Side-chain swaps in a minibinder against asL2

The target is xenovulene A biosynthesis cluster protein asL2, from Sordariomycetes.

Target sequence: MAAPSLESNWLVQIPNQSGSHVAQARKDSFAEHMSYNKTHIEAGRMVLAGPLVEALPQDGQPPVITGSIMVWKATAGEREMLDKWLSDNPFATSGVWDLTKMECTPFLCGVRKGL

Starting minibinder: SAVFAYARYVYRQLEEQKSDLQEELKSDDDEDSVRSKKRAIRAINDVLGIIEEGLGNGDEAKLKRYLLS

Modelled complex:
Amino acid sequence: MAAPSLESNWLVQIPNQSGSHVAQARKDSFAEHMSYNKTHIEAGRMVLAGPLVEALPQDGQPPVITGSIMVWKATAGEREMLDKWLSDNPFATSGVWDLTKMECTPFLCGVRKGL
Amino acid sequence: SAVFAYARYVYRQLEEQKSDLQEELKSDDDEDSVRSKKRAIRAINDVLGIIEEGLGNGDEAKLKRYLLS
């Protein structure tokens, strides 16, 4: 039996754009973003996702959302396709995300436990 | 739970957005605008379906997975 290999992943962090338009753009594109993400979640490509926050919430205070963090199951050969999927996301096309500040970090995942 | 309460809040917000879009469609003569609004409505219906299933089955994990991503 061959030794199991670690899962090739990309850690993706995308800050939101600066500006007063972002809150409304996020509200307006929220459903499309969720429906788009569902496709990738169901396909097993987006394996971790959530909002980036300025600080973890305390005592019921709502968080200040500053962007998005995701883990994508993709190899080095699939990076171009991942870039396309990220740029097609409704948060990208509606002006929520600042793709010029996106960080994509390759890593080998050995542990990922579901919520 | 807080997740179920959030899901109900999102559901109401999306119902309102959908109703507004449907009303706007009644007088919209622009092909690109109509196409965009219909696409938005389809996405809303998809998310409403997710919420209905999660709430109906008490499936907190499903709601977290799709509403907080």
């Amino acid at each position: 039996m061959a030794a199991p290999s670690l899962e090739s992943n990309w850690l993706v962090q995308i800050p939101n754009q600066s500006g007063s338009h972002v809150a409304q753009a996020r509200k307006d594109s929220f459903a499309e973003h969720m429906s788009y993400n569902k496709t990738h979640i169901e396909a097993g490509r987006m394996v971790l996702a959530g909002p980036l926050v300025e600080a973890l919430p305390q005592d019921g205070q709502p968080p200040v959302i500053t962007g998005s963090i995701m883990v994508w199951k993709a190899t080095a050969g699939e990076r171009e396709m991942l870039d396309k999927w990220l740029s097609d996301n409704p948060f990208a096309t509606s002006g929520v995300w600042d793709l010029t500040k996106m960080e994509c970090t390759p890593f080998l995942c050995g542990v990922r436990k579901g919520l | 739970s807080a997740v179920f309460a959030y899901a109900r809040y999102v559901y109401r917000q999306l119902e309102e957005q959908k109703s507004d879009l449907q009303e706007e469609l009644k007088s919209d003569d622009d092909e690109d605008s109509v196409r965009s609004k219909k696409r938005a409505i389809r996405a809303i219906n998809d998310v409403l379906g997710i919420i209905e299933e999660g709430l109906g089955n008490g499936d907190e994990a499903k709601l977290k997975r799709y509403l907080l991503s």

Nothing here is measured in the laboratory: all structures and all effects on binding are computed predictions.

The first trial makes the swap L67G in the binder's third helix, where leucine only grazes target F30 and M34. Predicted affinity decreases sharply from that of the starting design, which remains the current lead. No reliable bound arrangement emerges. Glycine removes the side chain and favors helix formation poorly, so the binder's own structure may suffer.

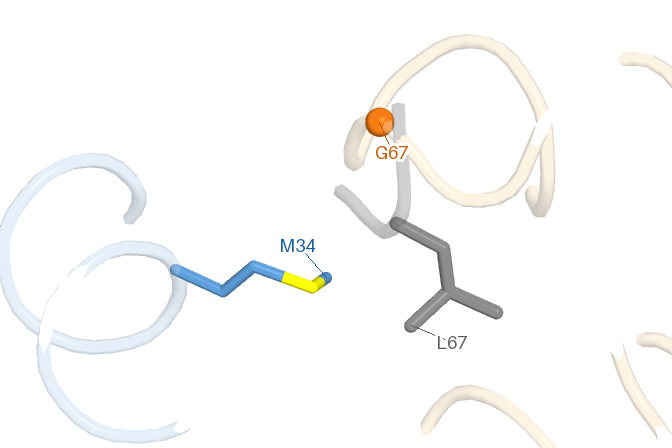
L67G beside target M34, with the old side chain in gray, the new one in orange and the target in blue. The close-ups each come from a single predicted structure, whose polar contacts are dashed; the text goes by what most predictions agree on, which may be fewer bonds.

K64F, in the same helix, replaces a lysine that rests against target L115. The swap is predicted to be very harmful. The complex cannot be modelled with confidence, and the contacts do not explain why a hydrophobic ring fares so badly near a leucine.

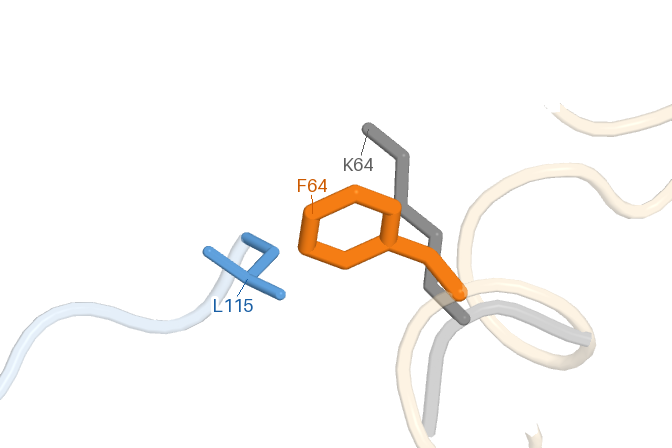
K64F with target L115.

A43Q alters a second-helix alanine that sits against target A31 and E32. Predicted affinity decreases steeply. There is no dependable structure to inspect, but a methyl group in contact with the target suggests a close approach, with too little room for glutamine.

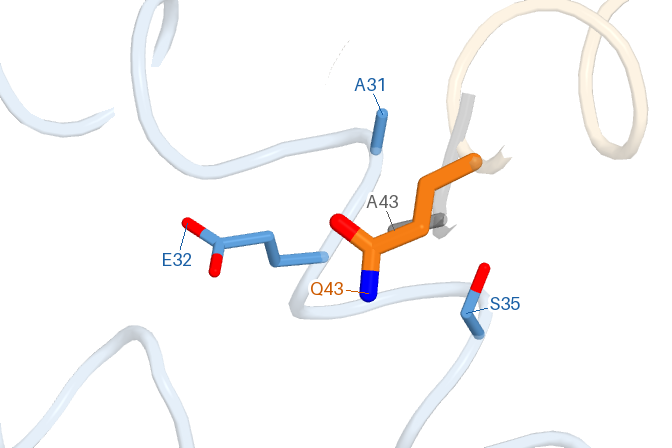
A43Q with target A31, E32 and S35.

In the first helix, L14K replaces a leucine in light contact with target A31. This is predicted to be strongly harmful. The lysine hydrogen-bonds to the backbone of target K27 and lies against F30, while binder V47 and I50 gain contact with target M34. Binder Q17 shifts its hydrogen bond from the backbone of target K27 to that of D28, and binder D46 loses its salt bridge to target K38. A charge in this largely nonpolar spot may cost more than the new contacts return.

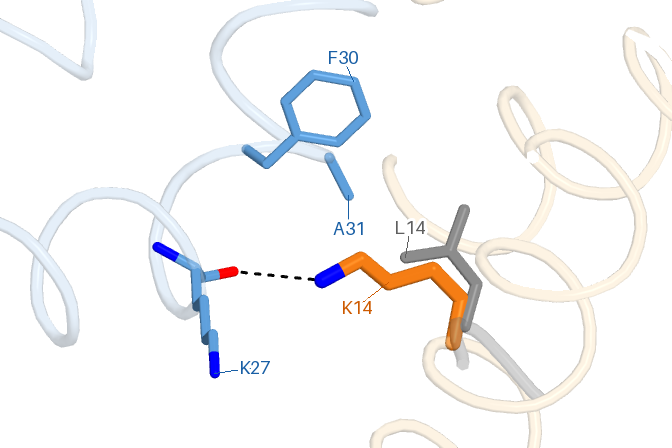
L14K with target K27, F30 and A31.

Y66E changes a third-helix tyrosine that leans on target K38 and I41 and hydrogen-bonds to E42. The result is a large decrease in predicted affinity. No trustworthy binding mode is found. Glutamate probably fails to replace the ring's packing, and its negative charge may repel target E42.

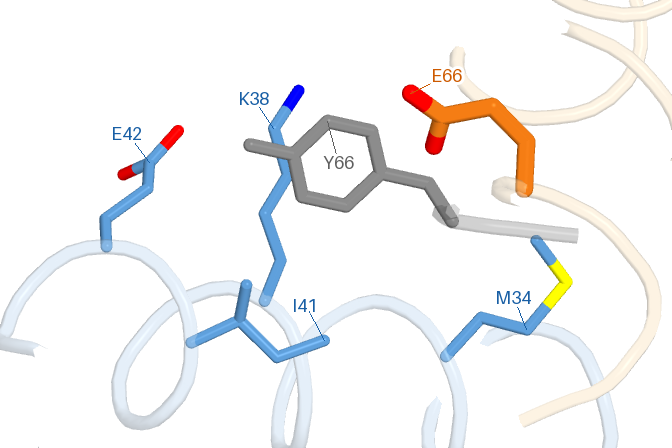
Y66E with target M34, K38, I41 and E42.

L67F returns to the leucine that skims target F30 and M34. The swap is predicted to be severely harmful. The binder's placement on the target becomes uncertain. Since both glycine and phenylalanine fare badly, this position seems to need a side chain of about leucine's size and shape.

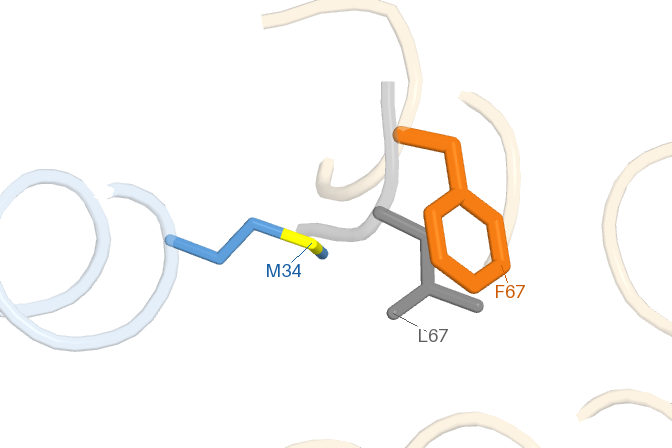
L67F beside target M34.

Y66F removes only the hydroxyl from the tyrosine that contacts target K38, I41 and E42. Predicted affinity decreases, though less than with glutamate. The ring now lies against target M34, and the hydrogen bond to E42 is gone. Binder D46 also loses its salt bridge to target K38, and binder R65 its contact with target I41. The hydroxyl likely holds the ring in position.

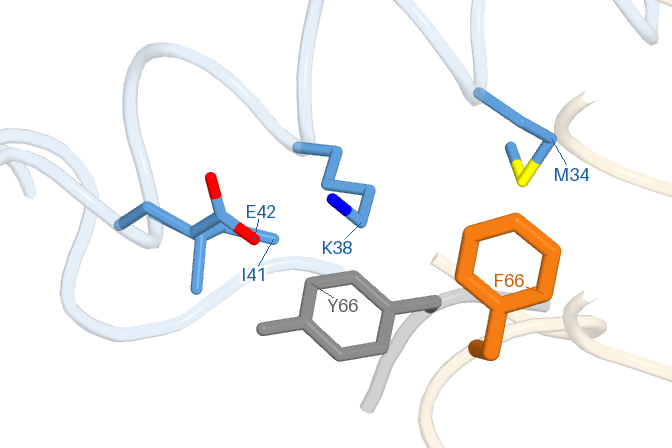
Y66F with target M34, K38, I41 and E42.

S69N changes the binder's last residue, a loop serine hydrogen-bonded to target N37. It is predicted to be helpful, and the variant becomes the current lead. Asparagine keeps a hydrogen bond to N37, adds a backbone hydrogen bond with target H33, and nestles against N37 and A49. The larger polar side chain plausibly anchors the chain end more firmly.

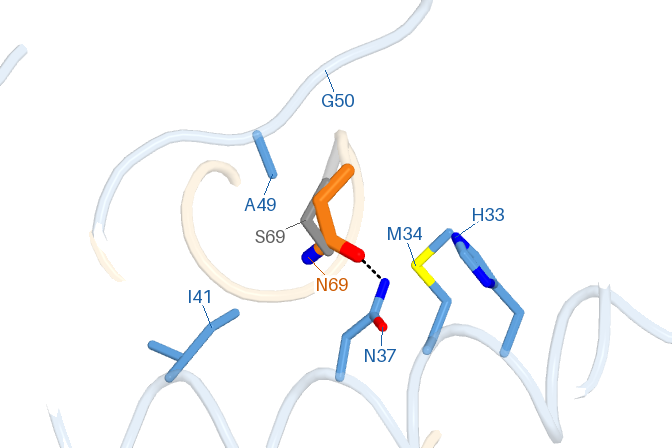
S69N with target H33, M34, N37, I41, A49 and G50.

D46E lengthens a second-helix aspartate that touches and hydrogen-bonds to target S35 and forms a salt bridge with K38. Predicted affinity is essentially unchanged, and the current lead keeps aspartate. Glutamate preserves both polar interactions but no longer packs against S35, suggesting that the carboxylate matters more than the length of its arm.

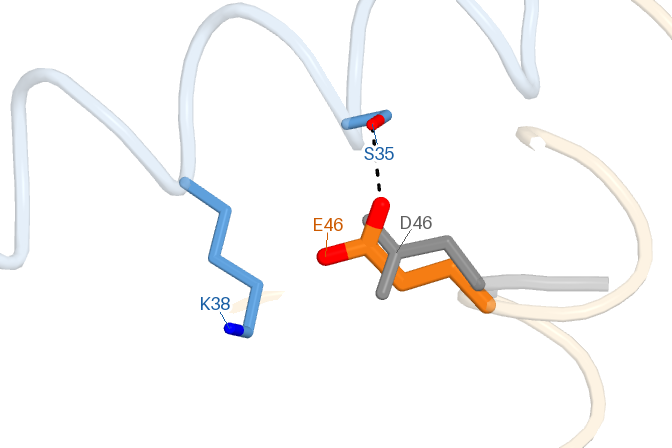
D46E with target S35 and K38.

L68F, in the terminal loop, replaces a leucine that brushes target A49, G50 and P51. Predicted affinity increases, so the current lead now carries S69N+L68F. Phenylalanine makes the same faint contacts and also reaches target M34. A broader hydrophobic side chain may cover this patch better, although such light contacts offer only a partial explanation.

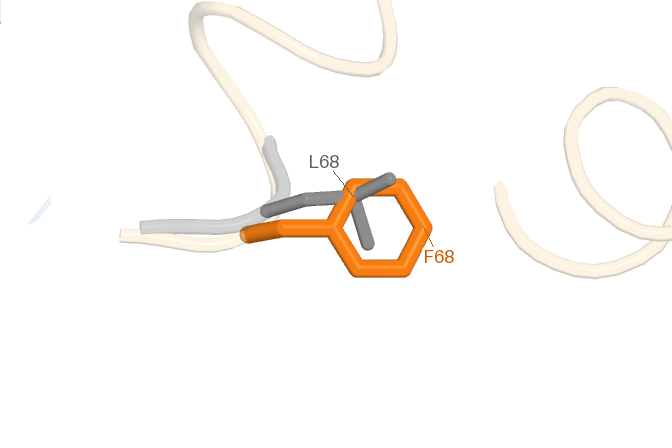
L68F, with no target residue near enough to be drawn.

D46E is tried again on this new background, where the aspartate still engages target S35 and K38. The swap is predicted to be harmless but brings no clear gain, and it is not kept. The hydrogen bond and salt bridge again survive. Packing at 46 against S35 lapses, as does that of binder L14 on target A31, which the current lead has. Either acid appears to serve.

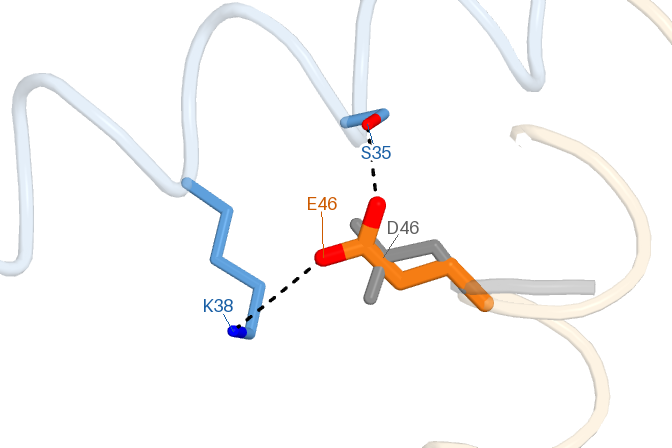
D46E with target S35 and K38, in the binder carrying S69N+L68F.

I44Y replaces a second-helix isoleucine that rests on target A31. Predicted affinity decreases. Tyrosine still touches A31, and binder V47 gains contact with target S35, so no lost contact accounts for the result. The bulkier ring may fit less comfortably between the helices.

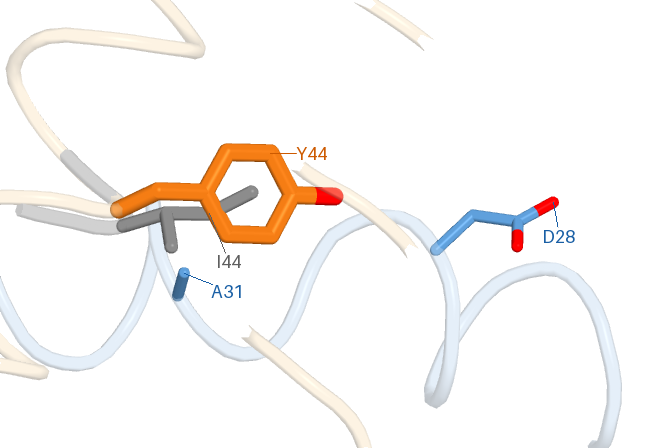
I44Y with target D28 and A31.

A40Q, also in the second helix, extends an alanine that only just reaches target E32. The swap is predicted to be harmless, with no real benefit, and the current lead stands. Glutamine settles against E32, while binder L14 loses its packing on target A31. This site apparently has room that position 43 lacks.

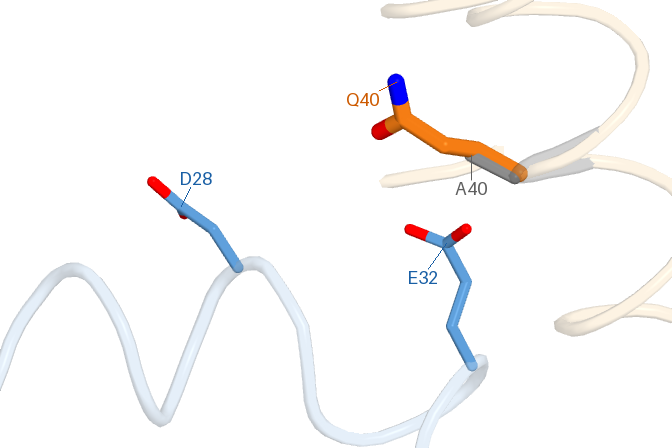
A40Q with target D28 and E32.

F68Q replaces the phenylalanine lying loosely against target M34, A49, G50 and P51. Predicted affinity decreases greatly. Glutamine keeps only faint contact with G50 and P51. Binder K64 gains contact with target L115, but binder N69 stops packing on target N37, and binder L14 on target A31. Taken with L68F, this suggests that a large nonpolar side chain here helps seat the binder's tail.

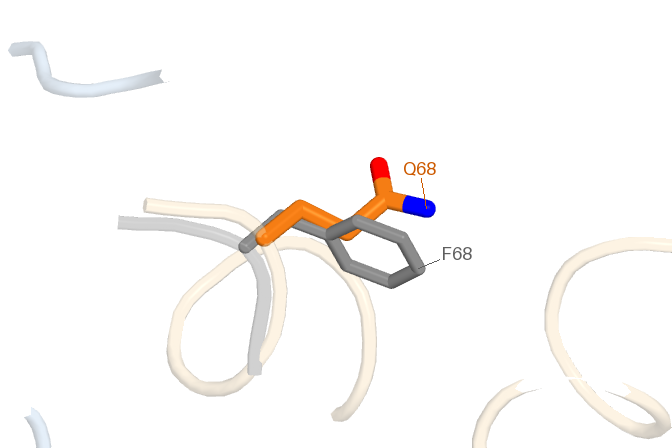
F68Q, with no target residue close enough to appear.

I50W enlarges a second-helix isoleucine that lies against target K38. It is predicted to be harmful. Tryptophan spreads across target M34, S35 and K38, binder V47 and L67 pick up contact with M34, and binder K64 meets target L115. However, binder D46 loses its hydrogen bond and packing with S35, and binder L14 its packing on target A31. The ring probably crowds out better-fitting interactions.

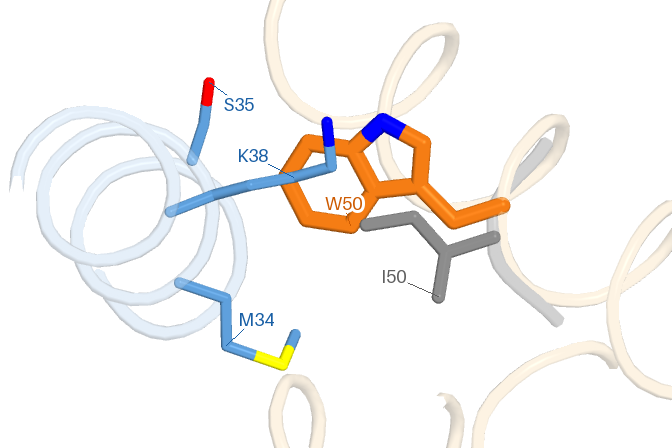
I50W with target M34, S35 and K38.

Y66I replaces the tyrosine that, in the current lead, packs against target K38, I41 and E42 and hydrogen-bonds to E42. A large decrease in predicted affinity follows. Isoleucine merely grazes target M34. Binder D46 loses its salt bridge to K38 and its packing on target S35, and binder L14 its packing on target A31. The swaps at 66 together suggest that both the ring and the hydroxyl contribute, since keeping the ring alone limits the damage without preventing it.

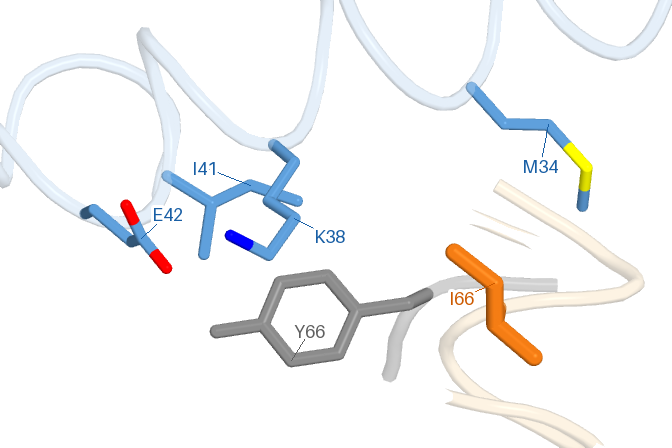
Y66I with target M34, K38, I41 and E42.

Q13R changes a first-helix glutamine that has no stable contact with the target. The swap is predicted to be helpful and joins the current lead. Arginine lies against target K27, and binder Q17 moves its hydrogen bond from the backbone of K27 to that of target D28. As arginine and lysine are both positive, the gain probably comes from packing along the long side chains. The Q17 shift also accompanies L14K, so it is no sign of improvement by itself.

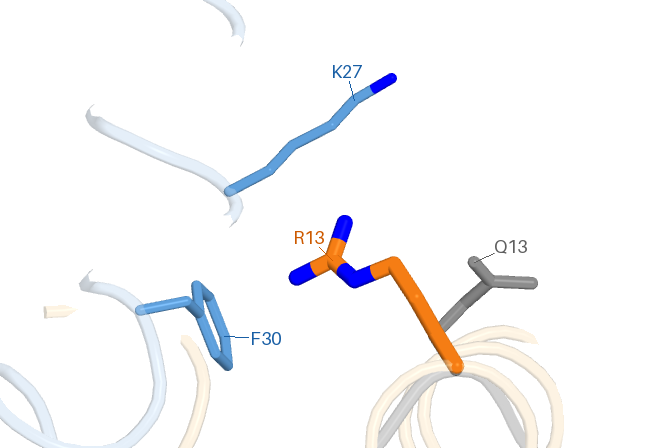
Q13R with target K27 and F30.

The best design overall carries Q13R+L68F+S69N. Its predicted affinity is far above that of the start, and its interface is modelled with confidence.

Final minibinder: SAVFAYARYVYRRLEEQKSDLQEELKSDDDEDSVRSKKRAIRAINDVLGIIEEGLGNGDEAKLKRYLFN

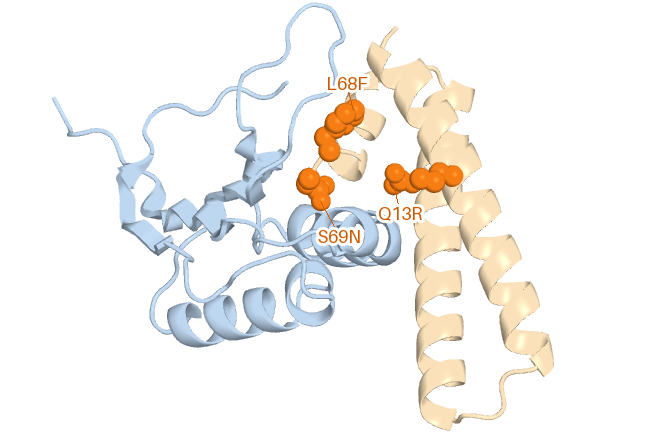
The final complex, with the target in pale blue, the binder in pale orange and the side chains that differ from the start as orange spheres.

The predictions favor a close nonpolar fit around target F30 and A31, supplied by binder V10, L14, A43, I44 and V47, with binder I50 against target K38. Polar interactions surround it: binder Q17 bonds to the target D28 backbone, binder R39 pairs with target E32, and either acid at 46 engages target S35 and K38. Of these residues, V10, Q17, R39 and V47 are never swapped, so their roles rest on modelled contacts alone. Tyrosine is strongly preferred at 66, where it spans target K38, I41 and E42. The models also favor arginine at 13, lysine at 64, leucine at 67, a large hydrophobic side chain at 68, and asparagine at 69 beside target H33 and N37. They disfavor added bulk at 43, 44 and 50, lysine at 14, phenylalanine at 64, glycine or phenylalanine at 67, and a polar side chain such as glutamine at 68.